# Substitutions in a nanobody against the RimO TRAM domain

The target is the TRAM domain of the ribosomal protein uS12 methylthiotransferase RimO from Gloeobacter violaceus.

Target sequence: ASQVGRVVPVLIEQENTQKKVWLGRSARFSPEIDGQVIVCGGAALNQLIPVRITAATPYDLCGEVFQ

Starting nanobody, numbered sequentially rather than by an antibody scheme: QVQLQESGGGLVQAGGSLRLSCAASGRTSGILEMGWYRQAPGKEREFVATITRYGGPYYADSVKGRFTISRDNAKNTVYLQMNSLKPEDTAVYYCAALVLESDHDHITADDLTVYWGQGTQVTVSS

Predicted structure:
């Protein structure tokens, strides 16, 4: 099923300053299956924040901070 | 594969307003975020504002409360409304788009490309 448009909690773990994006992991993914979530918008390290999904692959997600 | 065209720059007196536009064309379906950066003579390019696909705005502290970013999804266009302009806002303003261009099963930040416009001059006289 498509994840695009859904809002999921994401723990922000890294900043990529060159692209001005954040990297995190969704609380819904297990370590064995998990992928990365690339997040646009304003965030900070170690926040667990709601993220609206904008693109998905079989293993990874893109999203943006849900306000 | 994405082209950005800015417009709306010019000369304005301090306290005045301008509205910048940036129209995106080409393969725009991968655009995740669009925004504005600026560069004054002798300074590094600095972040001004961005707006995400679903409309979440984010601003630099120096412009918060004076500038408003918005978008028209039907036209693939973002706008920067600049109010209460100061001489220190004088700069070339560049539109930028963050685009996902990979269809790989795994994606990283390296799969994101930043496209830039040509820039539009904003000059605020005292």
């Amino acid at each position: 099923a498509s994840q695009v448009g859904r809002v999921v909690p994401v723990l922000i773990e890294q900043e990529n300053t060159q692209k001005k994006v954040w990297l995190g992991r969704s609380a819904r993914f297990s370590p064995e299956i998990d992928g990365q979530v690339i997040v646009c918008g304003g965030a900070a390290l170690n926040q667990l924040i709601p993220v609206r999904i904008t693109a998905a692959t079989p293993y990874d997600l893109c999203g943006e901070v849900f306000q | 594969q994405v082209q950005l065209q800015e417009s709306g720059g010019g000369l304005v007196q301090a306290g005045g307003s301008l509205r910048l536009s940036c129209a995106a064309s080409g393969r725009t379906s991968g655009i995740l975020e669009m925004g504005w950066y600026r560069q004054a003579p002798g300074k590094e390019r600095e972040f001004v504002a961005t707006i995400t696909r679903y409309g979440g705005p984010y601003y630099a502290d120096s412009v918060k409360g004076r500038f408003t970013i918005s978008r028209d999804n039907a036209k693939n266009t973002v706008y920067l409304q600049m109010n209460s302009l100061k001489p220190e806002d004088t700069a070339v303003y560049y539109c930028a788009a963050l685009v996902l261009e990979s269809d790989h099963d795994h994606i990283t930040a390296d799969d994101l490309t930043v496209y830039w416009g040509q820039g539009t001059q904003v000059t605020v006289s005292s």

All structures and binding effects here are model predictions, and experiments might show something different.

## T108M

Problem: The binder's T108, in CDR3, only grazes target I38. What happens with a longer, more hydrophobic methionine?

Solution: Predicted binding is weaker, and the starting design remains the baseline. The variant cannot be placed reliably on the target, so its contacts offer no explanation.

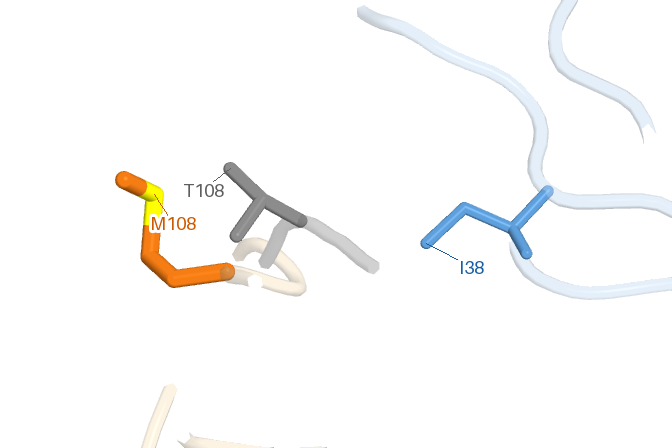
T108M laid onto the baseline pose near target I38, with the old side chain gray, the new one orange and target residues blue. Each close-up shows one of several predicted models, with close polar atoms joined by dashes; the text counts only contacts that most of the models share.

## Y54D

Problem: In CDR2, the binder's Y54 lies against target R52, T54 and E64, and its backbone hydrogen-bonds to E64. How does aspartate fare here?

Solution: The variant has far weaker predicted binding and is set aside. No dependable bound structure emerges. Aspartate probably covers too little of the surface under the ring, and target E64 may repel its charge.

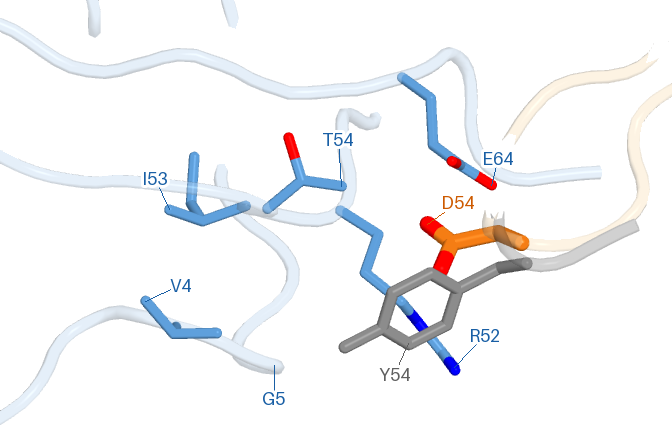
Y54D superimposed on the baseline pose, with target R52, T54 and E64.

## L98W

Problem: The binder's L98, in CDR3, makes marginal contact with target K19, V21 and C40. What does tryptophan do in its place?

Solution: It makes predicted binding far weaker, so leucine stays. The variant's position on the target is uncertain. A large, rigid ring may not fit here, since light contact need not mean spare room.

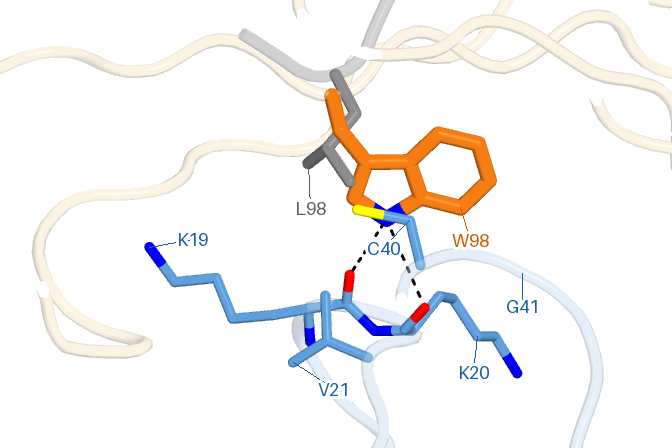
L98W beside target K19, V21 and C40.

## I107R

Problem: In CDR3, the binder's I107 rests against target I38, T57 and D60, with a backbone hydrogen bond to D60. What follows from substituting arginine?

Solution: Predicted binding is far weaker, and the baseline is unchanged. There is no trustworthy pose to inspect. Arginine could in principle pair with target D60, but the site seems to prefer a compact, nonpolar side chain.

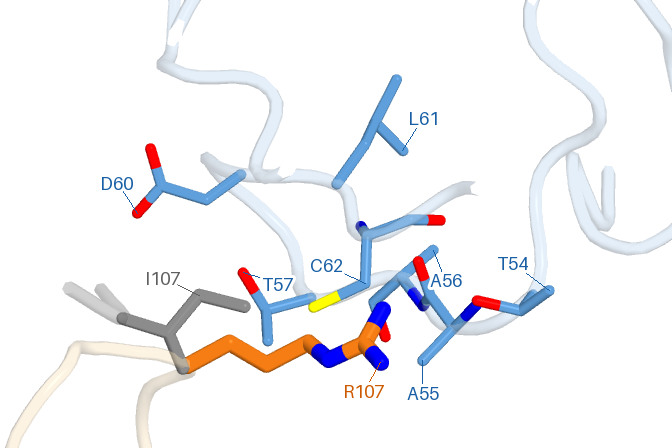
I107R overlaid on the baseline pose among target T57, D60 and C62.

## H106S

Problem: The binder's H106, also in CDR3, leans on target Y59 and hydrogen-bonds to target D60. How does a small, polar serine compare?

Solution: Serine gives far weaker predicted binding and is not kept. The complex cannot be modelled with confidence. Serine can form hydrogen bonds, but is probably too short to reach target D60 while covering Y59.

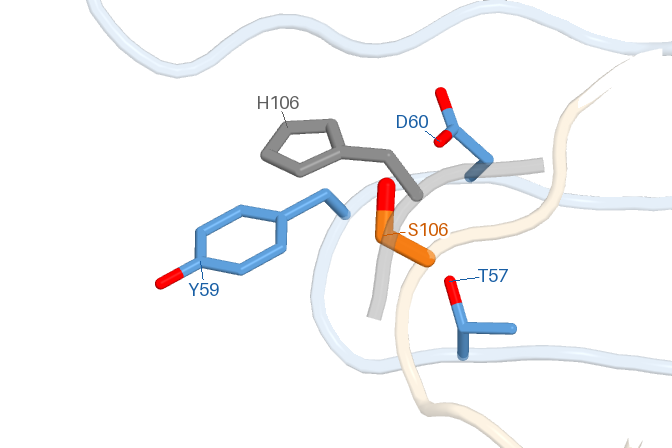
H106S placed on the baseline pose, with target T57, Y59 and D60.

## H106N

Problem: Asparagine is longer than serine and can mimic some of histidine's hydrogen bonding. What happens when it replaces the binder's H106 against target Y59 and D60?

Solution: Again predicted binding is far weaker, and histidine stays. This variant also lacks a reliable pose. Together, the two substitutions suggest that polarity is not enough, and that the ring matters for packing or for aiming the hydrogen bond.

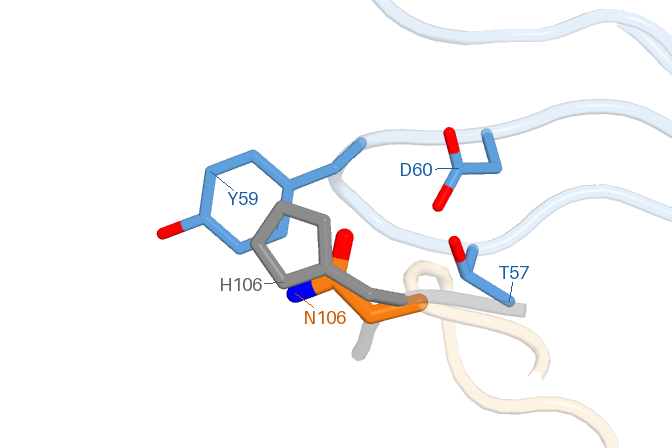
H106N laid over the baseline pose near target T57, Y59 and D60.

## Y58D

Problem: The binder's Y58, in CDR2, sits against target K20 and G42. What is the effect of exchanging its ring for a carboxylate?

Solution: Predicted binding is stronger, and Y58D joins the baseline. The new D58 forms a salt bridge with target K20. Pairing with the lysine's positive charge appears to be worth more than the packing that tyrosine supplies.

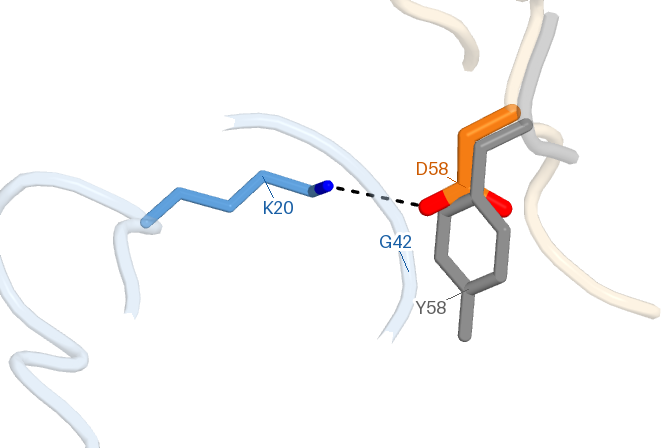
Y58D with target K20 and G42.

## Y54N

Problem: The binder's Y54 covers target R52, T54 and E64 and makes a backbone hydrogen bond to E64. How does uncharged asparagine do there?

Solution: It leaves predicted binding far weaker, so tyrosine is retained. No convincing bound arrangement is found. Because both asparagine and aspartate fare badly, loss of the broad aromatic surface is a likelier cause than charge alone.

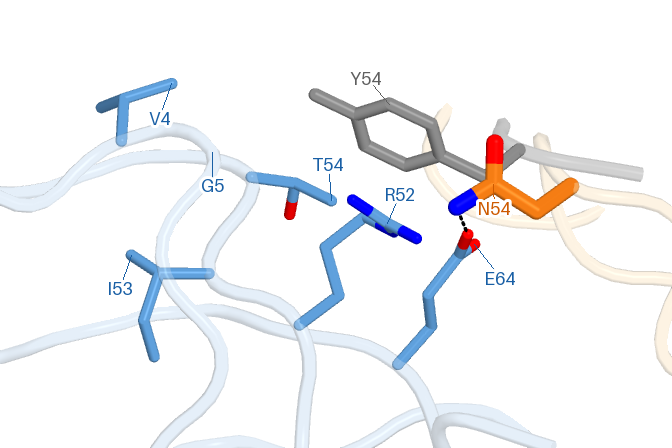
Y54N beside target R52, T54 and E64.

## A109V

Problem: In CDR3, the binder's A109 touches target N16, and its backbone hydrogen-bonds to target K19. What comes of a larger, branched valine?

Solution: The variant shows stronger predicted binding and becomes the baseline. V109 keeps the backbone bond and packs against target L23 instead of N16. Nearby, binder I107 trades contact with target I38 for C62 and gains a backbone hydrogen bond to target Q36, while binder D105 loses a backbone bond to target Y59. Added hydrophobic contact plausibly helps, though the loop's adjustment may contribute too.

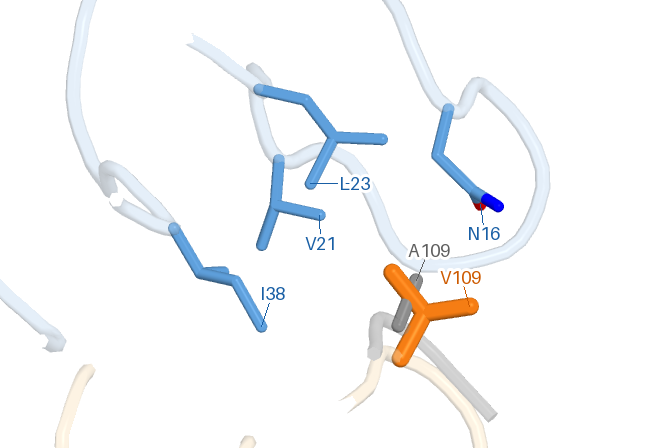
A109V among target N16, V21, L23 and I38.

## R53K

Problem: The binder's R53, in CDR2, hydrogen-bonds to the backbone of target T54, and its own backbone bonds to target E64. Does it matter if lysine carries the positive charge?

Solution: Predicted binding is about the same, and the baseline keeps arginine. K53 retains the backbone bond to target E64 and rests against T54 without hydrogen-bonding to it. The arginine's side-chain bond therefore seems dispensable.

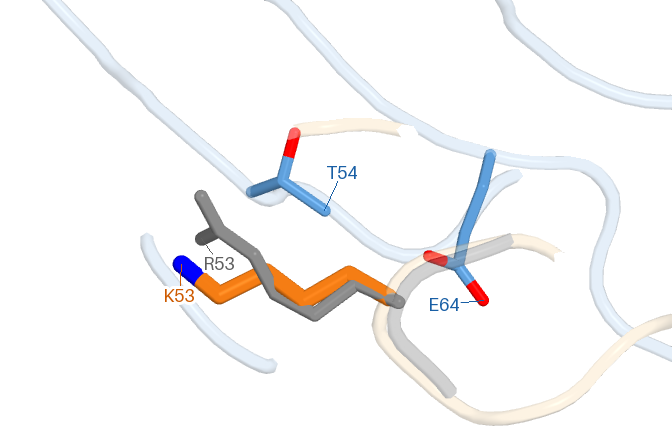
R53K with target T54 and E64.

## I107Q

Problem: The binder's I107 now contacts target T57, D60 and C62, with backbone hydrogen bonds to target Q36 and D60. How does neutral, polar glutamine compare?

Solution: With glutamine, predicted binding is far weaker, so isoleucine remains. The variant has no dependable placement. As with arginine, a flexible side chain with a polar tip probably cannot reproduce isoleucine's hydrophobic fit.

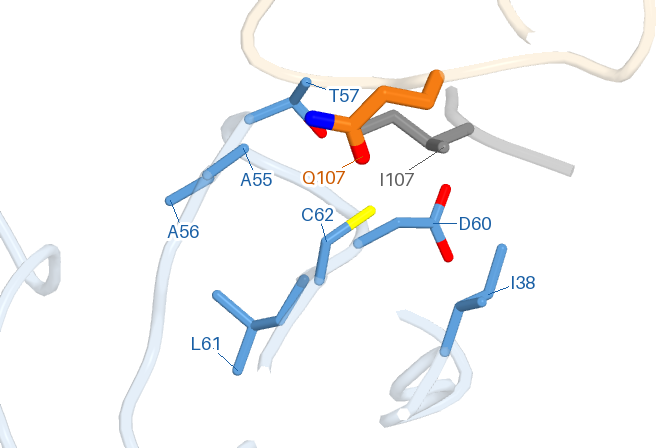
I107Q superimposed on the baseline pose, with target I38, T57, D60 and C62.

## L100G

Problem: The binder's L100, in CDR3, only brushes target A55 and C62. What happens when glycine removes the side chain?

Solution: Far weaker predicted binding results, and leucine is kept. The bound structure is uncertain, and such light contacts hardly explain so large a loss. Leucine may support the shape of CDR3, which glycine would make more flexible.

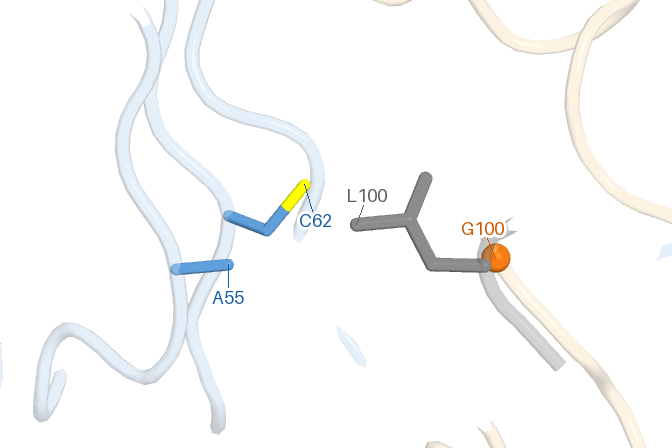
L100G near target A55 and C62.

## E33M/G56A/H104G

Problem: The binder's E33, in CDR1, lies against target C40 and hydrogen-bonds to the backbone of target G41. Binder G56, in CDR2, grazes target E64 and Q67, and binder H104, in CDR3, grazes target T57. What do methionine, alanine and glycine, respectively, do together?

Solution: Predicted binding is stronger, and all three enter the baseline. M33 keeps the contact with target C40 but not the hydrogen bond, A56 brushes target V65, and G104 stays just within reach of target T57.

Elsewhere, binder L98 now packs against target K19, and binder D105 regains its backbone bond with target Y59. Binder T50 loses contact with target K20, and binder I107 loses its bond to target Q36. Methionine may suit the largely nonpolar cysteine better than glutamate does, but no substitution can be credited on its own.

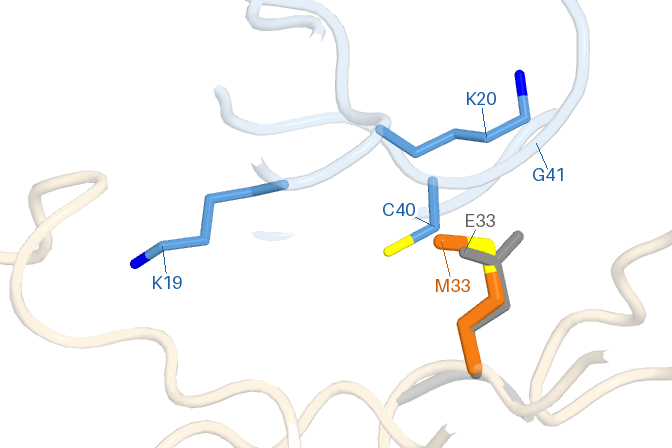
E33M with target K19, K20, C40 and G41.

## L98R

Problem: In this baseline, the binder's L98 rests against target K19. What does arginine do at this position?

Solution: Arginine makes predicted binding far weaker and is dropped. R98 still contacts target K19 and adds a hydrogen bond to its backbone. However, binder V109 loses both its packing and its backbone bond with K19, and binder L112 loses contact with target I38. The bulky newcomer appears to disturb its neighbors, and its positive charge may be unwelcome beside a lysine.

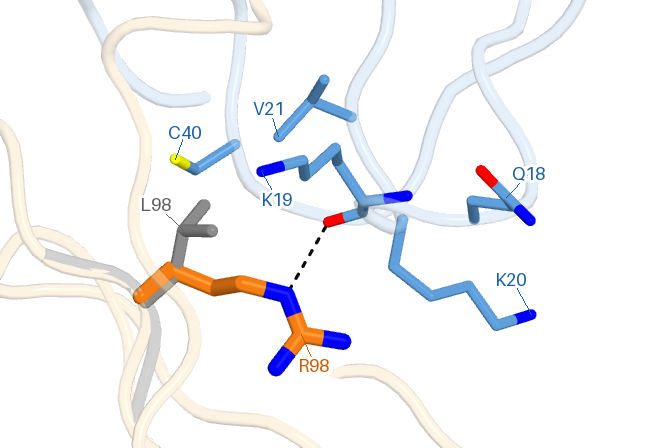
L98R beside target K19, K20, V21 and C40.

## L98I

Problem: Isoleucine matches leucine in size but branches closer to the backbone. How does it fare in place of the binder's L98, against target K19?

Solution: Predicted binding is weaker, so the baseline stands. I98 maintains the contact with target K19, which binder V114 now touches as well. These contacts do not explain the loss, but all three substitutions at this position point to a preference for leucine's particular shape.

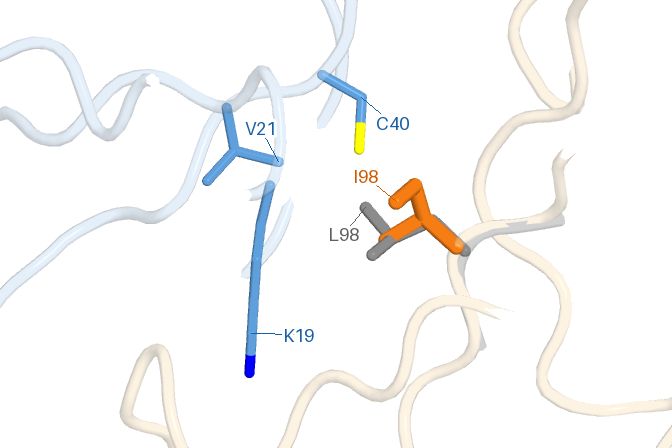
L98I with target K19, V21 and C40.

## G104S

Problem: The binder's G104 has only a glancing contact with target T57. What changes with serine?

Solution: There is little change in predicted binding, and glycine stays. S104 touches target T57 just as lightly, while binder D105 loses its backbone bond with target Y59. Neither that bond nor glycine's special flexibility seems essential.

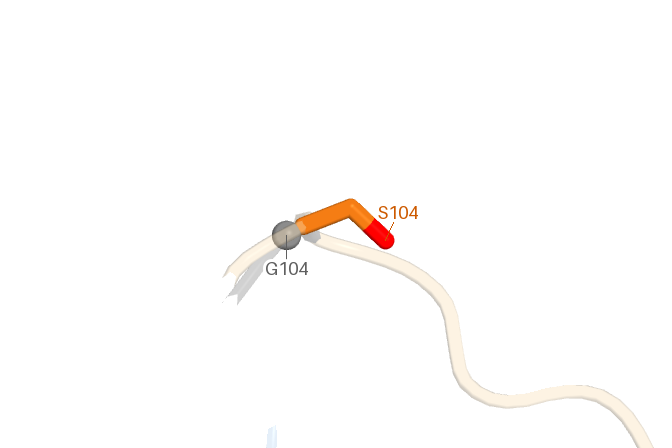
G104S, with no target residue close enough to be drawn.

## L112Q

Problem: In CDR3, the binder's L112 nestles against target V21 and I38, and its backbone hydrogen-bonds to target K19. What is the effect of glutamine?

Solution: The substitution gives weaker predicted binding and is not carried forward. Q112 preserves the backbone bond but loses the packing against target V21 and I38. Binder V109 picks up contact with target I38, and binder V114 with target K19, apparently without making up the difference. A polar amide is probably a poor partner for this hydrophobic patch.

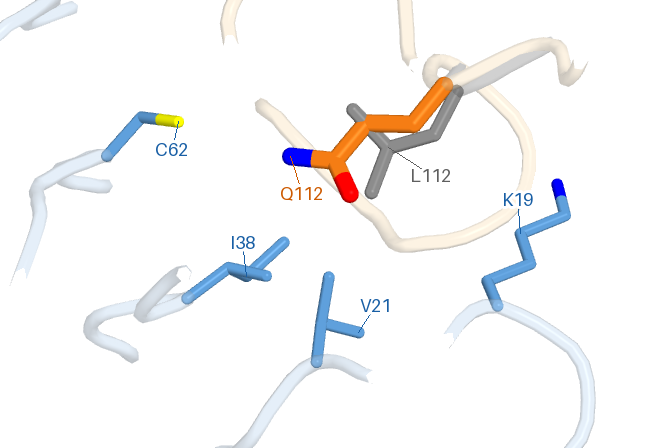
L112Q among target K19, V21, I38 and C62.

## D105F

Problem: The binder's D105, in CDR3, lies along target P58 and Y59. Its backbone hydrogen-bonds to target T57 and to the backbone of Y59. How does phenylalanine compare?

Solution: Predicted binding is essentially unchanged, and aspartate is retained. F105 makes the same contacts. Because the hydrogen bonds come from the binder's backbone, the identity of this side chain probably matters little.

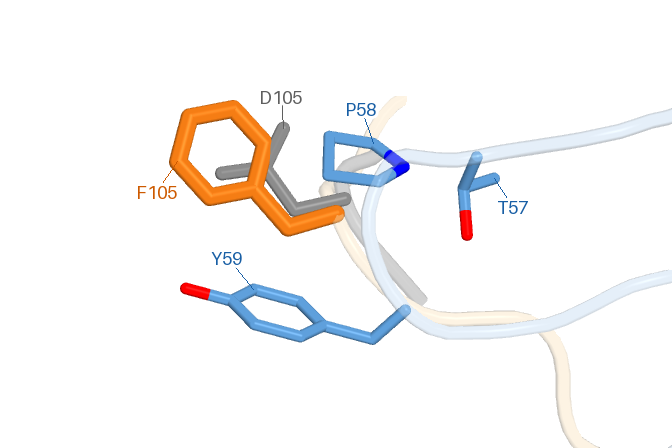
D105F with target T57, P58 and Y59.

## E33M/G56A/Y58D/H104G/A109V

The best design overall carries these five substitutions. Its predicted binding is far stronger than that of the starting nanobody, and its interface is modelled with confidence.

Final sequence: QVQLQESGGGLVQAGGSLRLSCAASGRTSGILMMGWYRQAPGKEREFVATITRYGAPDYADSVKGRFTISRDNAKNTVYLQMNSLKPEDTAVYYCAALVLESDGDHITVDDLTVYWGQGTQVTVSS

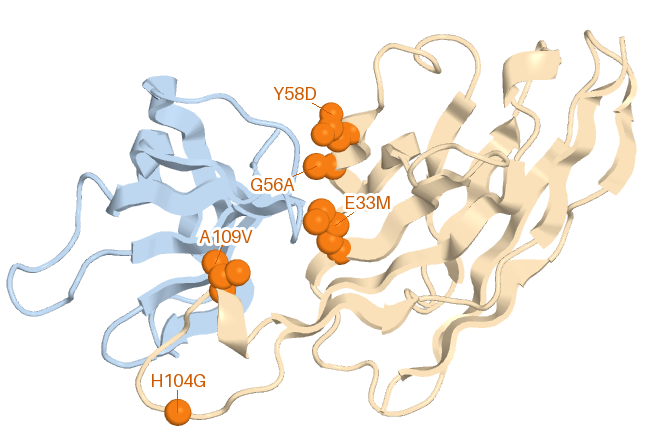
The whole final complex, with the target pale blue, the binder pale orange and side chains that differ from the start as orange spheres.

Against this target, the predictions favor a CDR2 with aromatic Y54 over the strand residues R52, T54 and E64 of the target, and acidic D58 opposite target K20. In CDR3, they favor the ring of H106 at target Y59 and D60, along with aliphatic side chains: I107 against target T57, D60 and C62, V109 against target L23, and L112 against target V21 and I38. Leucine is also preferred at binder position 98, beside target K19, and at 100, despite its light contact. The binder's M33, A56 and G104 are favored as a set, while positions 53, 104 and 105 show some tolerance.

The predictions argue against small polar replacements for the binder's rings at 54 and 106, polar side chains at 107 and 112, glycine at 100, methionine at 108, and extra bulk or altered branching at 98.